Q: What is the target, and where does the binder sit?

A: It is a Vibrio protein containing a lysozyme inhibitor LprI N-terminal domain. The site is a helical surface where hydrophobic side chains lie among polar and charged ones. All structures and binding effects here are computed predictions rather than experimental measurements.

Q: The target sequence is: MLNALLSSKKYFYLLALVGFPAISAFNESENEQLKAININENIKLLAEVKNVENNKNLIEEYFPERKEKFSLMVSSWEEYAERKCKFHTYDSENTDAEFANFSSCMTNEYKELNTYLESVLSMP

The starting minibinder, 68 residues long, is: NLSNAELNEILDEVIEKLKALVEASKGDPEKQKKAKQLIELSQLLQKSPMTDFKRQAAQQMLDYIESQ

Predicted complex (target, then binder):
Amino acid sequence: MLNALLSSKKYFYLLALVGFPAISAFNESENEQLKAININENIKLLAEVKNVENNKNLIEEYFPERKEKFSLMVSSWEEYAERKCKFHTYDSENTDAEFANFSSCMTNEYKELNTYLESVLSMP
Amino acid sequence: NLSNAELNEILDEVIEKLKALVEASKGDPEKQKKAKQLIELSQLLQKSPMTDFKRQAAQQMLDYIESQ
């Protein structure tokens, strides 16, 4: 009788309900926090990418004969930065922190590029 | 592995879904602002050669949209 009660769908269903709802609720709250963090990192990145785009447009306007070389430098820098940040975040690969760490790394790389572009625009 | 052009097509779809989210979020100014910011980021990323970053960002935006 006791083994039948423990093996019954009713007992298994009760155990699954207690464990399953608690486990599911915990995972969904953690997923929502992760999604919020990741989207906020995208918004922080947007500010830097916009500033790069604006500075690119200004530099291309002020130095039109160098437009192709400048465009190549920026695109090559972006490709390098992506590879650097992928390498930098290798230990977080396939973890919940991967995108936030990668996006934060890219945000810092865009800040460095913006510092350089602003210095070009400030040259007498 | 998706090409840069295929990722830009996915980003077009992300932009359309975000526009729909802006319309569905009348009455929630912070959600509308966030959705509009993500549209702008998607458009800027479409100009970029960073295929790995585009793929990851597009996935995060799709996950965000689904959770809304």

How do they fit together?

A: Binder helix 2 lies along target I39, I43, L46 and K50. The following loop and helix 3 reach target E82, F99 and F102. Each step is compared with the parent sequence, the best design so far.

Q: What does the binder mutation E9A do?

A: Computed binding is about the same, and the parent sequence stays. Neither glutamate nor alanine at this helix 1 position keeps contact with the target.

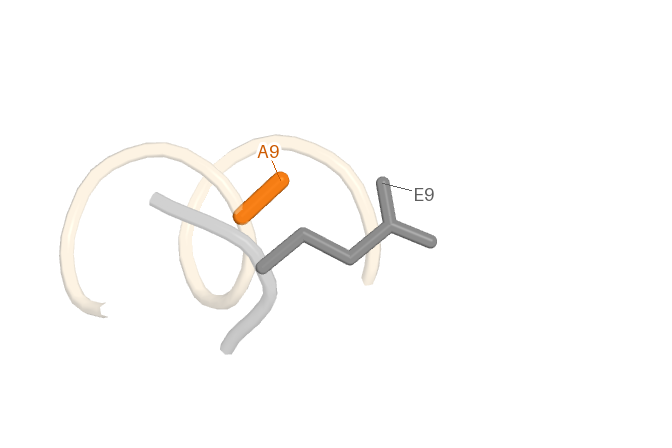
E9A is shown with the old side chain gray and the new one orange; target residues, blue in close-ups, are too distant to appear. The close-ups each come from a single predicted structure, whose polar contacts are dashed; the text counts only contacts that most of the models share.

Q: What about E40W, in helix 2?

A: It is predicted to weaken binding greatly and is dropped. Binder E40 rests against target L46 and K50, forming a salt bridge with the lysine. With tryptophan, the binder cannot be placed reliably. Losing the charge and adding a bulky ring are both plausible causes.

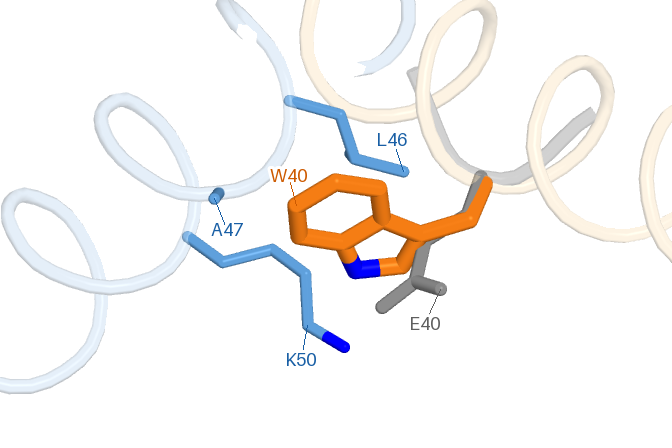
E40W, laid onto the parent sequence's pose, is shown with target L46, A47 and K50.

Q: And Q56M, in helix 3?

A: Computed binding goes up sharply, and this variant becomes the parent sequence. Glutamine touches target F99, whereas methionine reaches target E98, F99 and F102. A flexible, nonpolar side chain probably suits these aromatic rings better than a polar amide does. Nearby, binder F53 trades contact with target F99 for M106.

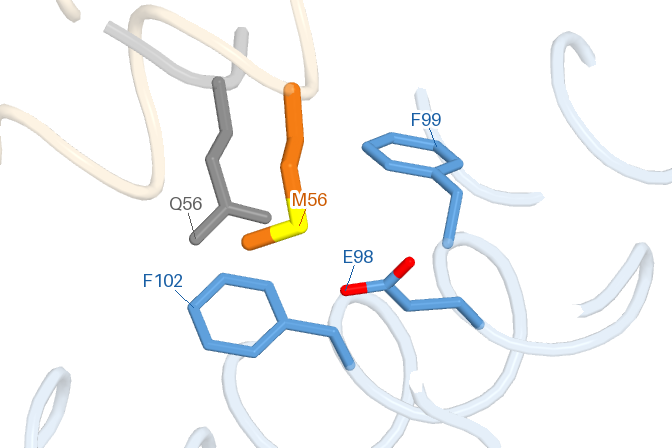
Q56M is shown with target E98, F99 and F102.

Q: How does L2I fare?

A: The predicted effect is neutral, so leucine stays. In the binder's opening loop, L2 touches target K9, while isoleucine has no lasting contact. That interaction, outside the main site, seems to matter little.

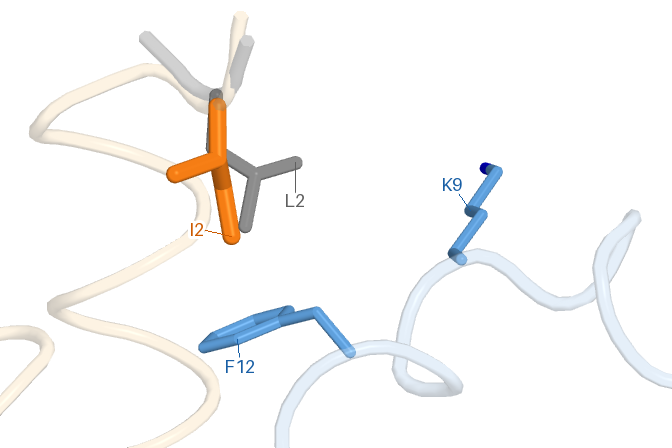
L2I appears beside target K9 and F12.

Q: What happens with N4L and L44R together?

A: Computed binding goes down, and neither is kept. Binder position 4, in helix 1, has no steady partner either way. In helix 2, L44 lies against target V49, K50 and E53. Arginine still meets V49 and K50 and forms a salt bridge with E53. That bridge may not repay the cost of putting a charge beside a nonpolar valine, though this step isolates neither mutation.

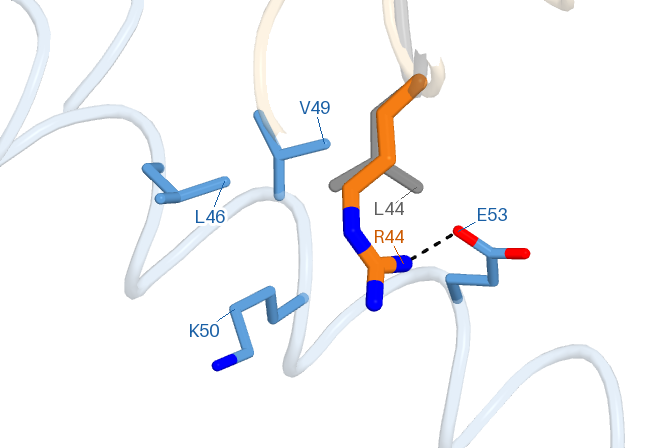
L44R is shown among target L46, V49, K50 and E53.

Q: What about I10A with F53E?

A: The predicted effect is strongly negative, and the pair is dropped. Binder F53, in helix 3, nestles against target L45, F102 and M106, with a backbone hydrogen bond to target E82. The variant has no dependable bound arrangement. Glutamate would bring charge into a hydrophobic patch, beside an acidic residue. Binder I10 makes no stable target contact, but shrinking it could loosen the fold, so either mutation may contribute.

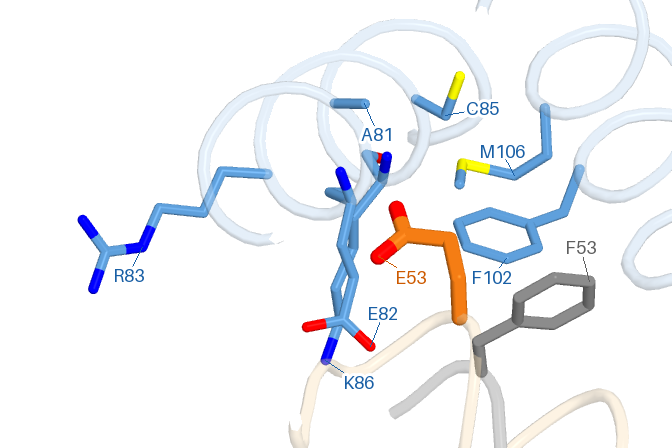
F53E, overlaid on the parent sequence's pose, is shown with target residues including E82, K86, F102 and M106.

Q: And L2Y combined with E40W?

A: Computed binding drops steeply, so the parent sequence stands. Binder L2 ordinarily meets target K9, and E40 meets target L46 and K50, but the variant's placement is too uncertain to assign contacts. E40W alone does similar damage, and tyrosine evidently offers no rescue.

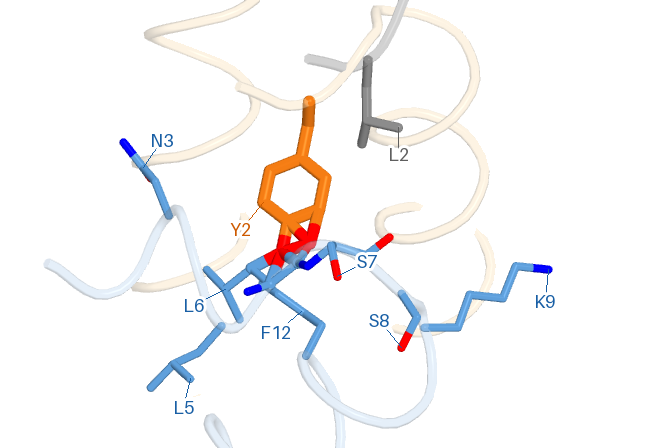
L2Y is shown near target residues including L5, L6, K9 and F12.

Q: What if E40W comes with P49I?

A: This pair is also predicted to weaken binding greatly and is set aside. Binder P49, in the loop between helices 2 and 3, touches target E78 and E79. Again no trustworthy complex emerges. Replacing binder E40 could account for that, leaving the isoleucine's own effect unknown.

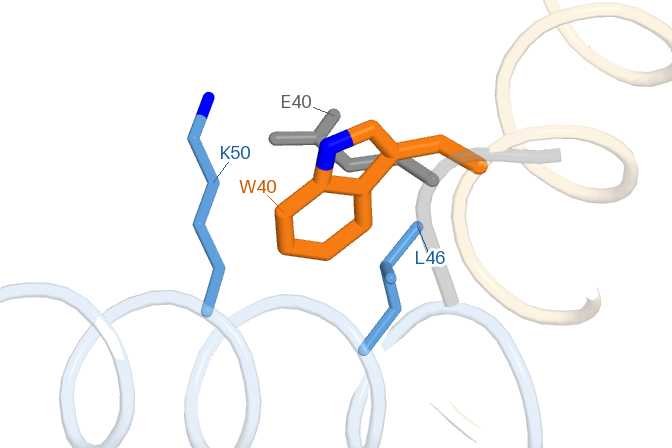
E40W is shown with target L46 and K50.

Q: How do L41E and F53S do together?

A: Computed binding falls a long way, and both are discarded. Binder L41, in helix 2, contacts target N42 and L46, while F53 covers target L45, F102 and M106. The variant finds no well-defined position, probably because charged or small polar side chains replace hydrophobic ones on both contacting helices. Their shares cannot be separated.

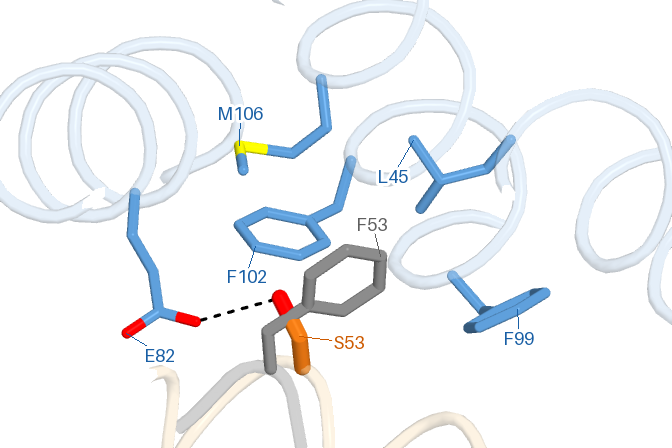
F53S is shown with target L45, E82, F99, F102 and M106.

Q: What does D52E do, near the start of helix 3?

A: Predicted binding holds level, and aspartate stays. Binder D52 lies against target E82 and K86, its negative charge close to that of E82. Glutamate keeps the backbone hydrogen bond to E82, avoids the close like charge and forms a salt bridge with K86. These contacts look more favorable and do not explain the lack of gain.

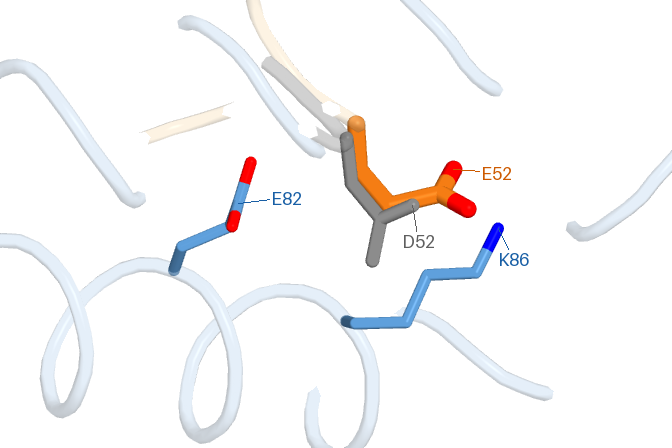
D52E appears with target E82 and K86.

Q: And P49A with D52L?

A: There is little predicted change, so neither is adopted. Alanine only grazes target E78, where proline meets E78 and E79. Leucine retains contact with target E82 and K86, adds F102 and keeps the backbone hydrogen bond, which needs no particular side chain. Both binder positions seem tolerant, although opposing effects could cancel.

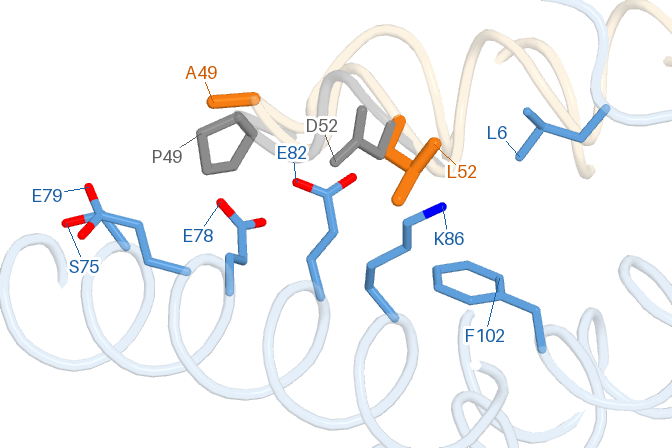
D52L and P49A are shown with target residues including E78, E79, E82, K86 and F102.

Q: What comes of E9A with A57V?

A: The pair is predicted to strengthen binding, and both mutations join Q56M in the parent sequence. Binder position 9 still has no steady contact. In helix 3, A57 brushes target F99, while valine lightly reaches target N42, L45 and S103. Elsewhere, binder F53 gains target Y110 and binder Q59 gains target F99, though contacts with target E53 are lost. Since E9A alone is neutral on the starting design, valine is the likelier cause, perhaps by filling space and subtly reseating the helix.

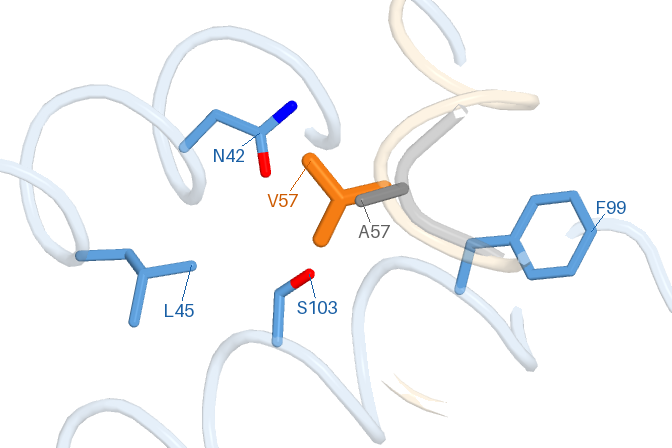
A57V is shown with target N42, L45, F99 and S103.

Q: What about Y64L, toward the end of helix 3?

A: The predicted effect is large and negative, so tyrosine stays. It leans on target I39, whereas leucine meets target K35 and N38. Binder Q60 also loses hydrogen bonds to target S103 and the backbone of target F99. The longer aromatic side chain may hold the helix where those bonds can form.

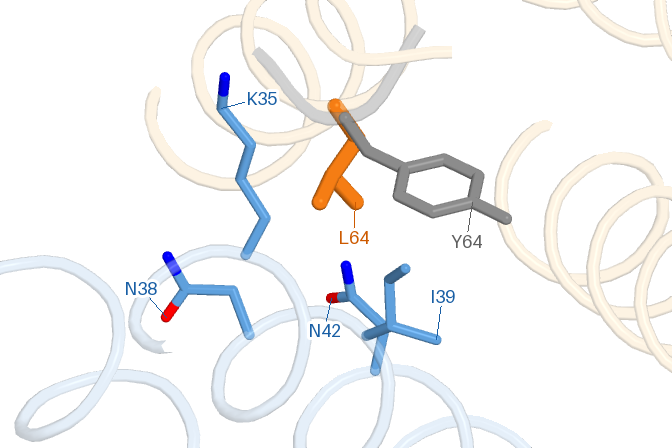
Y64L, with the old binder laid onto the new pose, is shown beside target K35, N38, I39 and N42.

Q: How does E40P fare?

A: Computed binding goes down sharply, and the mutation is rejected. Proline gives up the packing against target L46 and K50 along with the salt bridge, and binder Q37 and L41 lose some contacts too. Lacking a backbone amide hydrogen, proline may also distort helix 2.

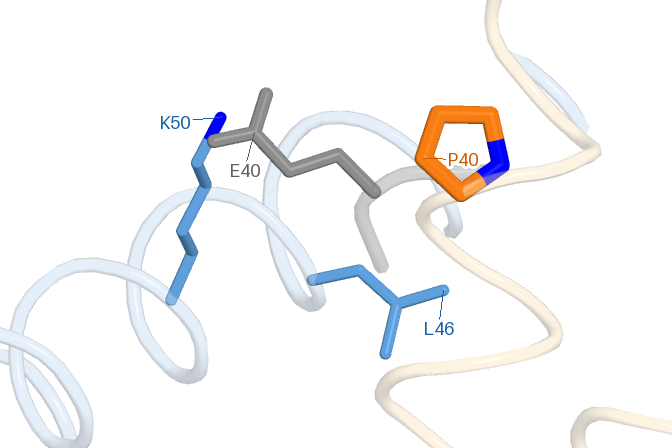
E40P appears with target L46 and K50.

Q: And F53M with D63E?

A: Predicted binding is essentially unchanged, and the parent sequence stays. Methionine keeps the contacts with target L45, F102 and M106 and the backbone bond to E82, but misses Y110. Binder position 63, also in helix 3, just skims target K35 either way. A sizable nonpolar side chain appears sufficient at binder position 53, even without a ring.

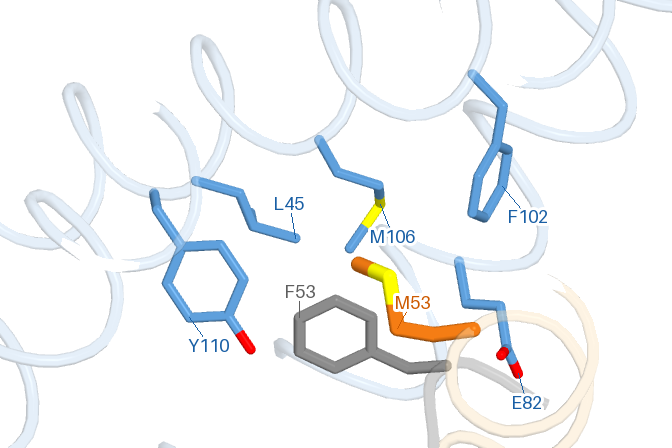
F53M is shown with target L45, E82, F102, M106 and Y110.

Q: What happens with E40D and M50Y?

A: Together they are predicted to weaken binding severely and are not kept. The shorter aspartate preserves the salt bridge to target K50 but loses glutamate's packing against L46 and K50. In the binder's loop, M50 touches target E78, E82, M106 and Y110. Tyrosine leaves M106 and Y110, lying against target E78, E79 and E82 and hydrogen bonding to the backbone of target S75. Lost nonpolar packing at either position could be responsible.

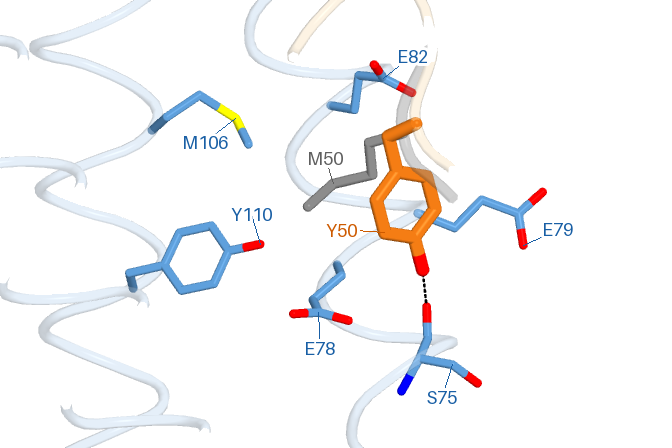
M50Y is shown with target S75, E78, E79, E82, M106 and Y110.

Q: What does L41F do?

A: Computed binding stays about level, so leucine remains. Phenylalanine keeps leucine's contacts with target N42, L45 and L46 and adds V49. Losses elsewhere, including binder E40's contact with target L46, may offset the extra reach.

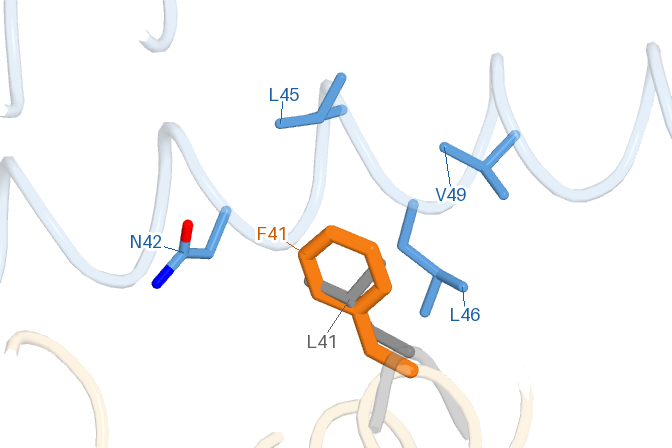
L41F is shown with target N42, L45, L46 and V49.

Q: Which design is best overall?

A: The one carrying E9A, Q56M and A57V, which has a confidently modelled interface and far better predicted binding than the start. Its sequence is: NLSNAELNAILDEVIEKLKALVEASKGDPEKQKKAKQLIELSQLLQKSPMTDFKRMVAQQMLDYIESQ

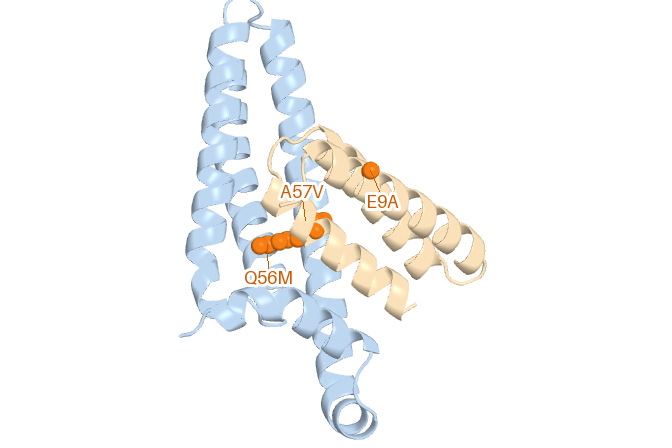
The whole complex shows the target in pale blue and the binder in pale orange, with the E9A, Q56M and A57V side chains as orange spheres.

Q: What does this target want from a binder?

A: The predictions favor nonpolar side chains on binder helix 3: methionine at 56 against target F99 and F102, phenylalanine or methionine at 53 against target L45, F102 and M106, and probably valine at 57. They also favor tyrosine at 64 against target I39, with binder Q60's hydrogen bonds intact.

On helix 2, they favor glutamate at 40, which offers target K50 both packing and an opposite charge, and leucine or phenylalanine at 41. Binder L44 and the loop's M50 look worth keeping, though that evidence comes from paired mutations.

The predictions argue against tryptophan or proline at binder position 40 and leucine at 64. Less directly, they disfavor charged or small polar residues in place of the hydrophobic anchors, and an added salt bridge is no guarantee of stronger computed binding.